# Redesigning a nanobody against a Streptomyces AraC/XylS-type protein

The target is an HTH araC/xylS-type domain-containing protein from Streptomyces.

Target sequence: MSSSARHSIEDYVDTTIAERPRVSDLARVAGLSPDYFTRVFRRTFGMPPREWIVRRRIQRAALLLDQADRSVAQVAAALGYTDSFLFSRQFKAVMGVAPQNYRSR

Starting nanobody, numbered sequentially along the chain: QVQLQESGGGLVQAGGSLRLSCAASGGTLILEAMGWFRQAPGKEREFVAASRLYKPSTYYADSVRGRFTISRDNAKNTVYLEMNSLKPEDTAVYYCAADLTDDLEEFREEDFDFWGQGTQVTVSS

Predicted starting complex, target first:
């Protein structure tokens, strides 16, 4: 994948992180068909697009938990999570600890 | 990195039953939804059934409702498809599919990131 296409995908995801960007939208940003996009994305980023998006959302959540006096619920809502159990499961899977324990570390 | 392995396909007479299994392995992220699609010769892949893994919700295509039942065993990372009252039109390759979100508004192929290799189901008249 070209350096320009990669930058456009990263920027798109970062600006839409709370709006749950779809893989089809990423393919459109890259100017690629969905099937071809998924193969090239995995080669470029080392993982499938949806997994990459989830990890990027959670990494942003970790930064917010470190930087601000927001509750875990407020951080989850800021990243577009409406299901607090889904947020906690994904956060623990990516970061290794529950969001509450990450903050108190 | 998530791998899906289907089993349980085969040849069965019309009116018969089969049970498909799909076991998930690998990966570090938790699967939130699993389901089944099928593709008959010369047709597009179509949705059959799906289950949310951390909610009680299950979903079925109209063509299989009342005949097929999806269930899950989260301890084994496995979903099952009980197929009863099978008809020749159920003949297809059946694919297991999985996703990292339970955000299933439409049951389209692009809504699932992980796929099995498929298992053949043949229903003879």
């Amino acid at each position: 994948m070209s350096s320009s296409a990669r930058h456009s995908i990263e920027d798109y995801v970062d600006t839409t992180i709370a709006e749950r960007p779809r893989v089809s939208d990423l393919a459109r940003v890259a100017g690629l068909s969905p099937d071809y996009f998924t193969r090239v994305f995995r080669r470029t980023f080392g993982m499938p697009p949806r997994e990459w998006i989830v990890r990027r959302r959670i990494q942003r959540a970790a930064l917010l938990l470190d930087q601000a006096d927001r509750s875990v619920a407020q951080v989850a809502a800021a990243l577009g999570y409406t299901d607090s159990f889904l947020f906690s499961r994904q956060f623990k899977a990516v970061m290794g600890v529950a969001p509450q324990n990450y903050r108190s570390r | 990195q998530v791998q899906l392995q289907e089993s349980g396909g085969g040849l069965v007479q019309a009116g018969g039953s089969l049970r498909l299994s799909c076991a998930a392995s690998g990966g570090t992220l938790i699967l939130e939804a699993m389901g089944w699609f099928r593709q008959a010769p010369g047709k597009e892949r179509e949705f059959v059934a799906a289950s949310r893994l951390y909610k009680p919700s299950t979903y079925y295509a109209d063509s299989v409702r009342g005949r097929f039942t999806i269930s899950r065993d989260n301890a084994k990372n496995t979903v099952y498809l009980e197929m009863n009252s099978l008809k020749p039109e159920d003949t297809a390759v059946y694919y297991c599919a999985a996703d990292l979100t339970d955000d299933l508004e439409e049951f389209r192929e692009e809504d699932f990131d992980f796929w099995g290799q498929g298992t053949q189901v043949t229903v003879s008249s």

All structures and outcomes here are computed predictions, not measurements.

## 1. F112N

The binder's F112, in CDR3, has no lasting contact with the target. Once F112N is adopted, the binder is predicted to bind more tightly, and the substitution stays.

N112 makes no steady contact either, but its neighbours do: L100 and T101 now rest against target R50, and D111 hydrogen-bonds to the backbone of target S24. Removing the bulky ring may let the loop settle differently.

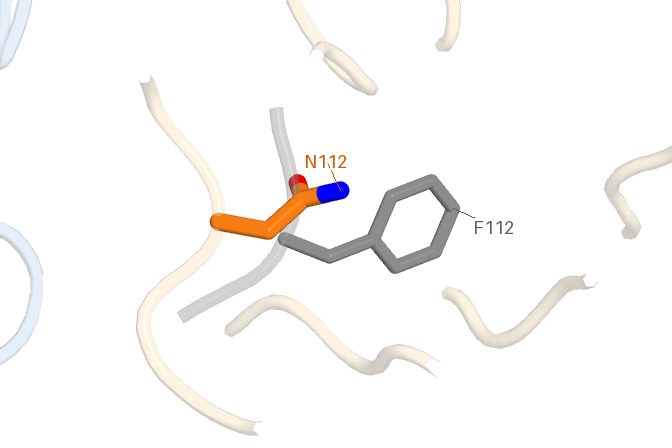
F112N, with no target residue near enough to draw; in the close-ups, old side chains are gray, new ones orange and target residues blue. Here and below, any dashes link polar atoms that lie close in one sampled model; only those that persist from model to model count as bonds in the text.

## 2. Y54F/E105R

Y54, in CDR2, lies against target R89, while E105, in CDR3, has no stable partner. In this mutant, the binder's predicted hold is stronger, so both substitutions carry forward.

F54 keeps the R89 contact and R105 finds none. The tyrosine hydroxyl seems dispensable, but the contacts don't explain the gain.

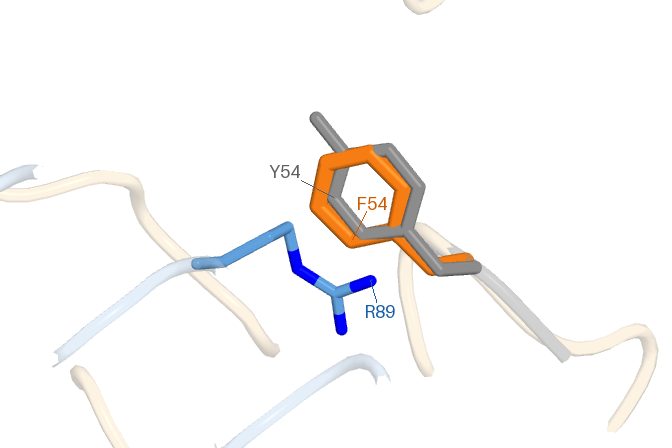
Y54F beside target R89.

## 3. F54L

This mutant changes only F54, the ring against target R89. Its predicted interface is much poorer than that of the best design so far, and F54 stays.

The binder no longer takes a reliable position on the target. Leucine is hydrophobic too, so what matters is probably the flat aromatic face, a good partner for arginine's guanidinium group.

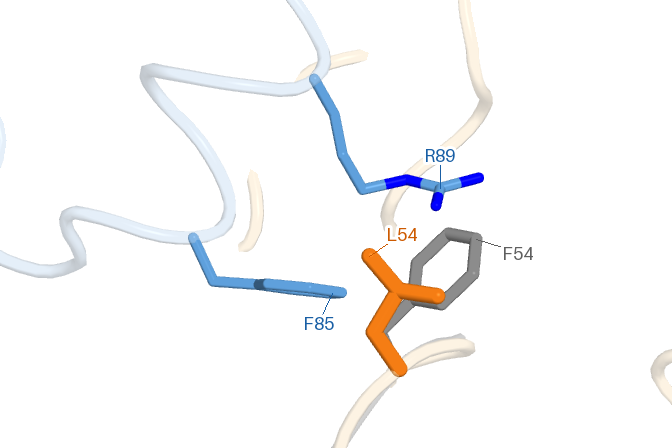
F54L with target F85 and R89.

## 4. E32P/T101G/E110N

E32, in CDR1, touches target L86 and forms a salt bridge with R89. In CDR3, T101 meets target R50, and E110 meets target S24 and P34. Together, the substitutions severely impair predicted binding and are dropped.

No convincing complex emerges. The lost salt bridge could be responsible, as could proline and glycine altering the loop backbones.

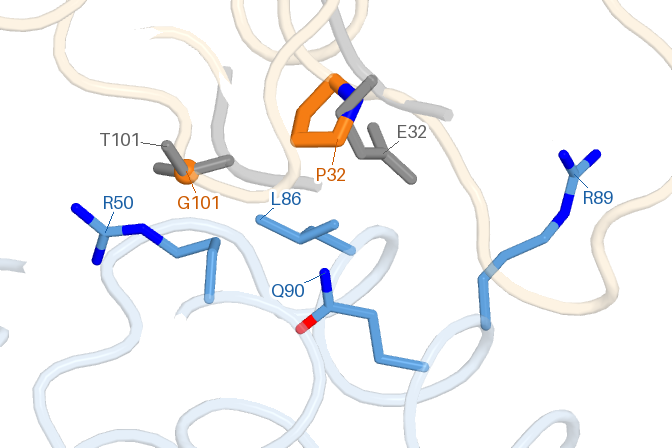
E32P and T101G with target R50, L86, R89 and Q90.

## 5. I30L/E110G

I30, in CDR1, leans on target R89, and E110 still touches target S24 and P34. The pair is predicted to strengthen binding and is kept.

L30 sits against Q90 and A93 on a target helix, while G110 lets go. Three acidic CDR3 residues gain contacts: E106 touches target R50, and E109 and D111 form salt bridges with target R22 and R50, respectively. These may outweigh what CDR1 gives up: T28's hydrogen bond to target R55 and L29's contacts with target E51 and V54.

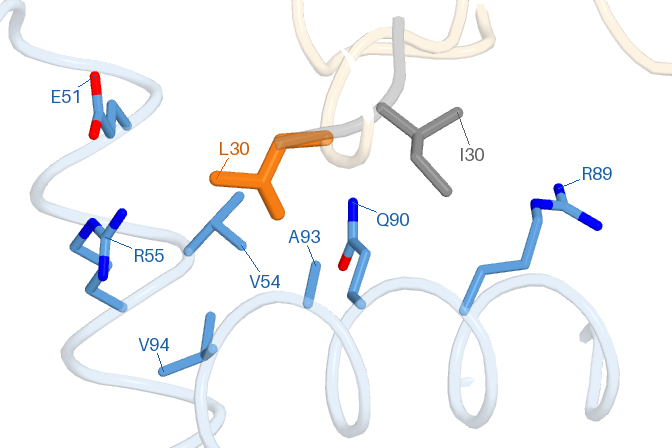
I30L among target E51, V54, R55, R89, Q90, A93 and V94.

## 6. L30H/E32A/D99L

L30 touches target Q90 and A93, while E32 and CDR3's D99 form salt bridges with target R89 and R50, respectively. The model suggests that this mutant leaves affinity far lower than before, so it is discarded.

A32 still touches target L86 and L99 still touches R50, but neither can pair with a charge. H30 meets target R89 and makes a backbone hydrogen bond to Q90. Losing two salt bridges is a plausible cause, though neither loss is tested alone here.

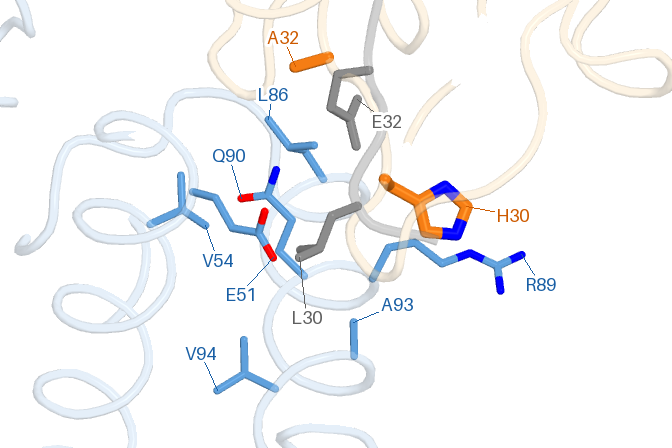
L30H and E32A with target E51, V54, L86, R89, Q90, A93 and V94.

## 7. K55G/L100T/R108E

K55, in CDR2, forms a salt bridge with target D83. L100 touches target R50, E51 and V54, and its backbone hydrogen-bonds to Q90. R108 has no steady partner. With these substitutions, the binder is expected to bind more tightly, and this becomes the best design so far.

G55 and E108 make no lasting contacts, while T100 keeps E51 and the Q90 bond. The binder's L30 now also reaches target E51, R55 and V94. The smaller threonine may make room for it, though any of the three changes could contribute.

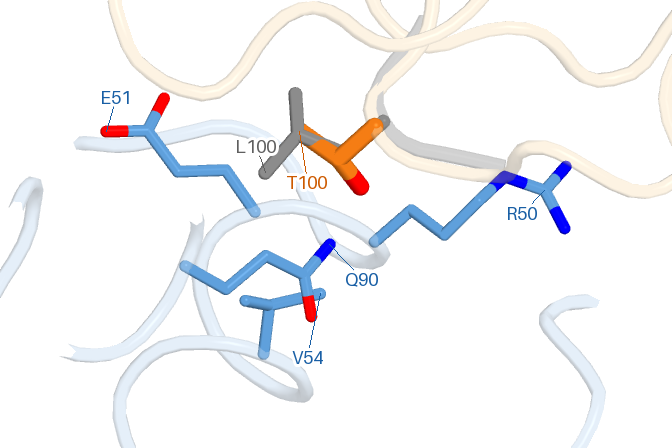
L100T with target R50, E51, V54 and Q90.

## 8. R52H/N112A/D113Q

R52, in CDR2, forms a salt bridge with target D83 but sits near the like-charged R89. N112 grazes target R50. D113 lies against target P48 and R50, hydrogen-bonds to the backbones of R50 and E51, and bonds to R42 through its own backbone. The mutant's predicted hold is much weaker, and it is set aside.

H52 and A112 lose touch with the target, Q113 misses the E51 bond, and T100 loses its bond to target Q90. These polar losses probably add up.

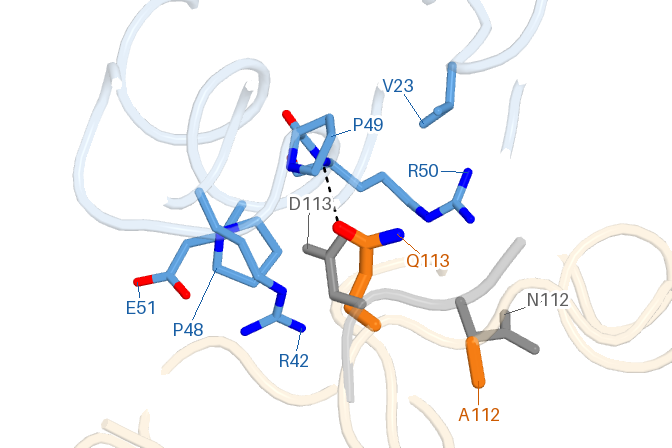
D113Q and N112A with target V23, R42, P48, P49, R50 and E51.

## 9. F54R/T100L

F54 rests on target R89, and T100 contacts target E51 and Q90. The modelled interface is poorer than that of the best design so far, so neither change is kept.

R54 puts a positive charge beside R89. L100 regains target R50 and V54 but lacks the Q90 bond, and the binder's L30 loses target E51, R55 and V94. Both charge repulsion and crowding between the leucines are plausible.

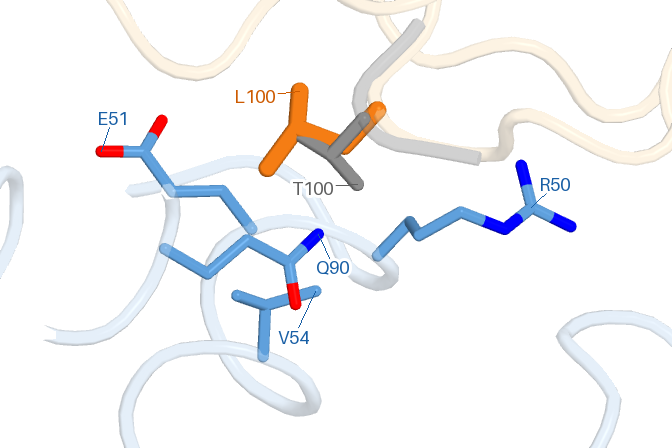
T100L with target R50, E51, V54 and Q90.

## 10. L30P

L30 nestles among target E51, R55, Q90, A93 and V94. Introducing proline has little effect on predicted binding, and L30 stays.

P30 touches only A93, but the binder's T28 now hydrogen-bonds to target E51 and R55, and L29 meets E51. These neighbours seem to compensate, suggesting that CDR1 can cover this patch in more than one way.

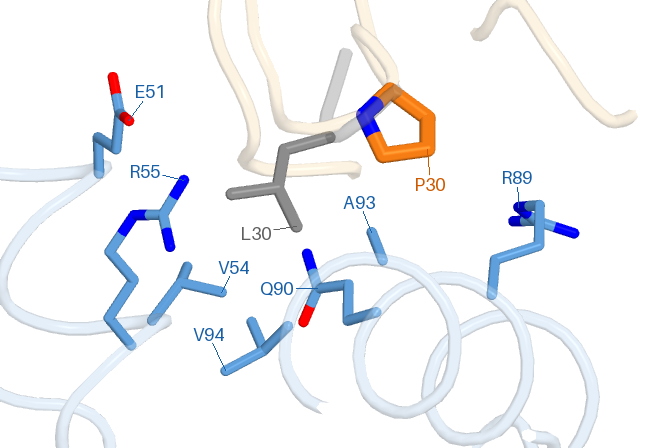
L30P among target E51, V54, R55, R89, Q90, A93 and V94.

## 11. S57T/T100L/D113F

S57, in CDR2, has no stable contact. T100 meets target E51 and Q90, and D113 bonds to target R42, R50 and E51. The combination is predicted to weaken binding sharply and is dropped.

T57 stays uninvolved, and F113 only brushes R42, its ring unable to replace aspartate's hydrogen bonds. With L100 back, L30 again loses target R55 and V94, which fits the crowding idea.

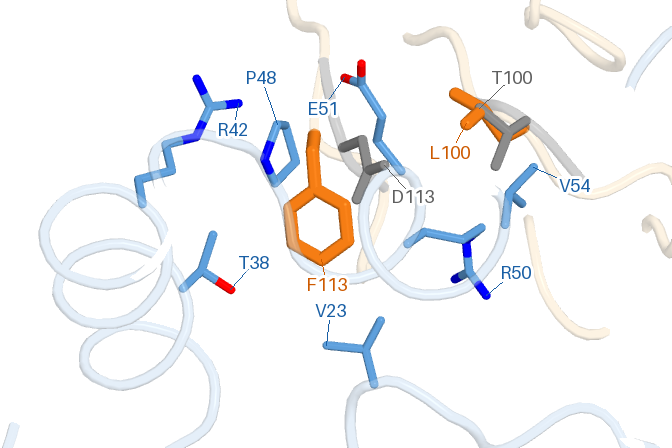
D113F and T100L with target V23, T38, R42, P48, R50, E51 and V54.

## 12. L30S/F54D

L30 fills the patch around target A93, and F54 covers target R89. The model puts this mutant's affinity far below that of the best design so far, which stands.

S30 only skims A93. D54 gains a salt bridge with R89 but lies near the negatively charged target D83. One ion pair apparently cannot offset that repulsion and the loss of two hydrophobic side chains.

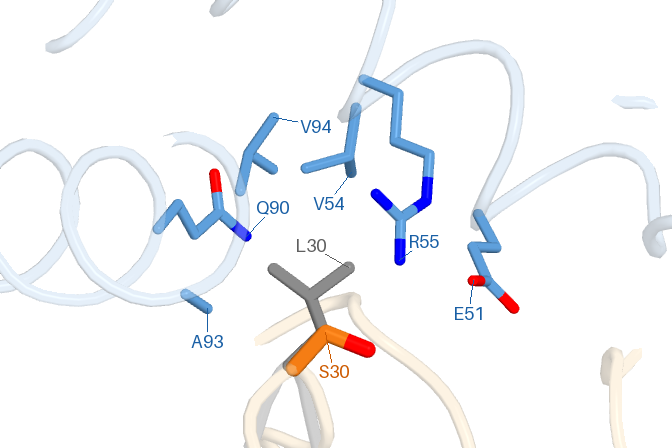
L30S with target E51, V54, R55, Q90, A93 and V94.

## 13. F54T/D99E

F54 contacts target R89, and D99 pairs with target R50. With both replaced, the binder is predicted to bind far more loosely, and the mutant is discarded.

T54 still touches R89 and E99 keeps the salt bridge, though T101 loses R50. The missing ring or the longer acid may be at fault, but the contacts don't explain so large a drop.

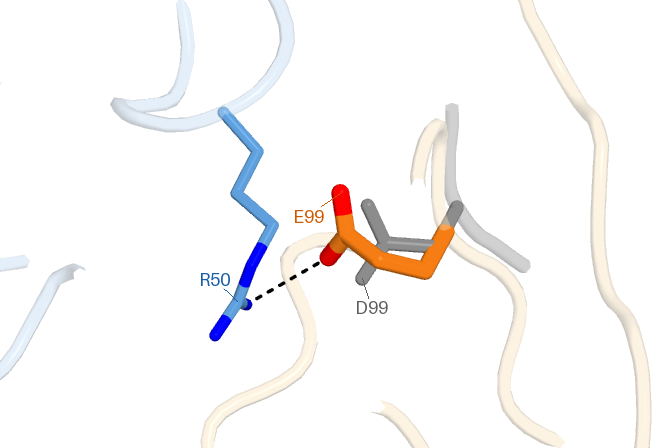
D99E beside target R50.

## 14. D99F

Here only D99 changes, the aspartate that lies along target R50 and pairs with its charge. The predicted hold is much weaker, so D99 stays.

F99 makes no steady contact. The binder's E106 also loses target R50, T100 loses E51, and L30 loses V94. This small acid probably helps position the surrounding interface.

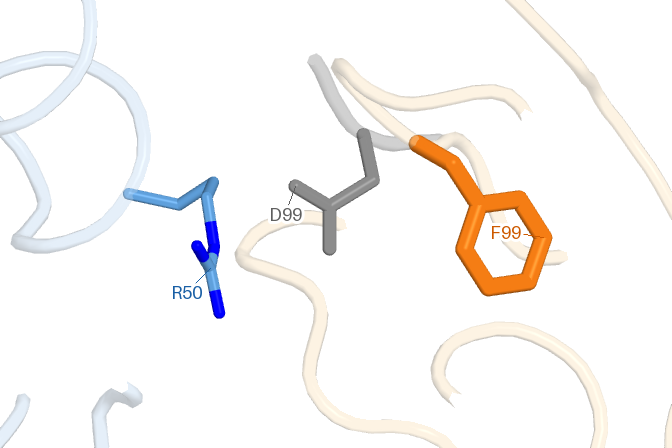
D99F beside target R50.

## 15. L30Q/D113F

L30 sits by target A93 and V94, while D113 bonds to the backbone of target R50 and E51. The predicted interface is far poorer than that of the best design so far, and both changes are dropped.

The model finds no trustworthy docked arrangement. A polar group in a partly hydrophobic patch and a ring at a hydrogen-bonding site may both contribute.

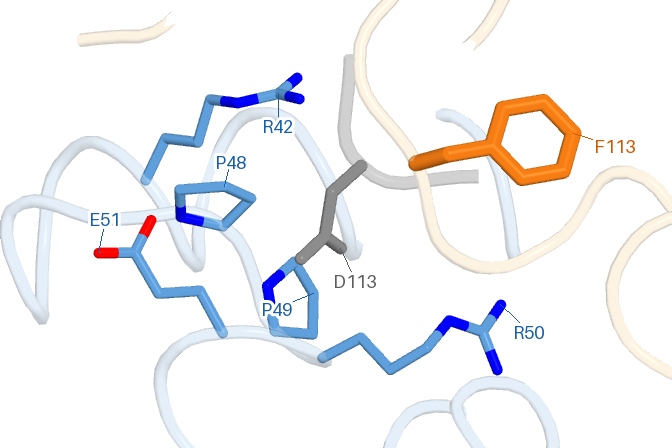
D113F, laid onto the earlier design's pose, with target R42, P48, P49, R50 and E51.

## 16. F54Q/D113A

F54 lies on target R89, and D113 contacts target R42, P48, R50 and E51. The pair impairs predicted binding and is not kept.

Q54 still touches R89. A113 retains P48 and its backbone bond to R42 but loses R50 and E51, and T100 loses its bond to target Q90. The missing carboxylate and ring are both likely causes.

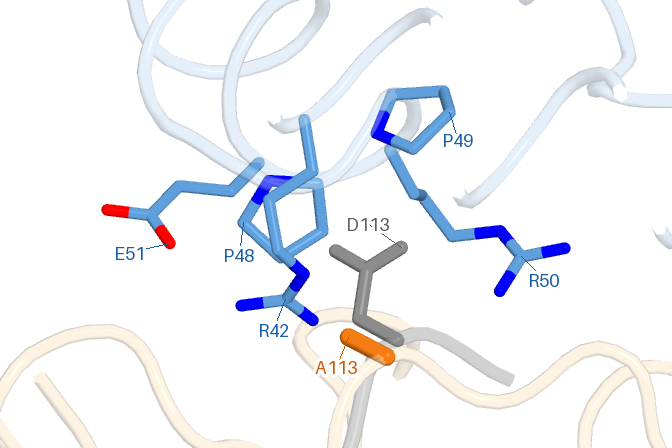
D113A with target R42, P48, P49, R50 and E51.

## What this target wants

The best design overall is mutant 7, carrying I30L/Y54F/K55G/L100T/E105R/R108E/E110G/F112N. Its interface is confidently modelled, and it is predicted to bind far better than the start.

Final sequence: QVQLQESGGGLVQAGGSLRLSCAASGGTLLLEAMGWFRQAPGKEREFVAASRLFGPSTYYADSVRGRFTISRDNAKNTVYLEMNSLKPEDTAVYYCAADTTDDLREFEEGDNDFWGQGTQVTVSS

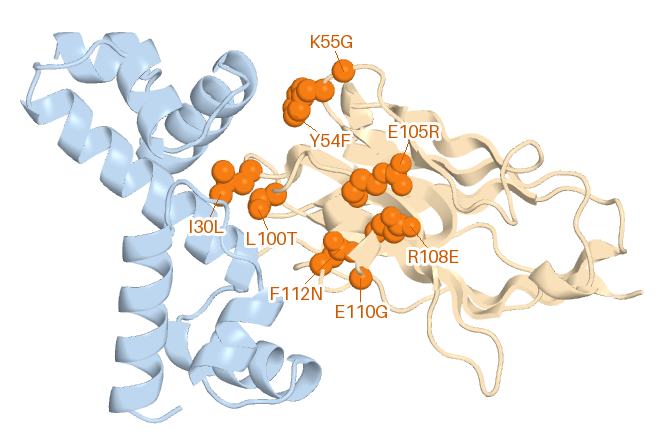
The final complex, with the target pale blue, the binder pale orange and side chains that differ from the start as orange spheres.

The predictions favor an acidic CDR3 around target R50, with salt bridges from D99, E106 and D111, plus E109 reaching target R22. Aspartate suits position 113, where it accepts hydrogen bonds from the target's backbone while F114 rests on target P48.

At target R89, they favor an aromatic ring at binder position 54, with E32 supplying the opposite charge and R52 pairing with target D83. Near target A93 and V94, leucine works at position 30 and proline does about as well. Threonine at 100 appears to leave that leucine room.

The predictions argue against replacing the ring at 54 or the aspartate at 99. Mutants that replace E32 or D113, put a polar residue at 30, or restore leucine at 100 also fare worse, though those changes always come with others.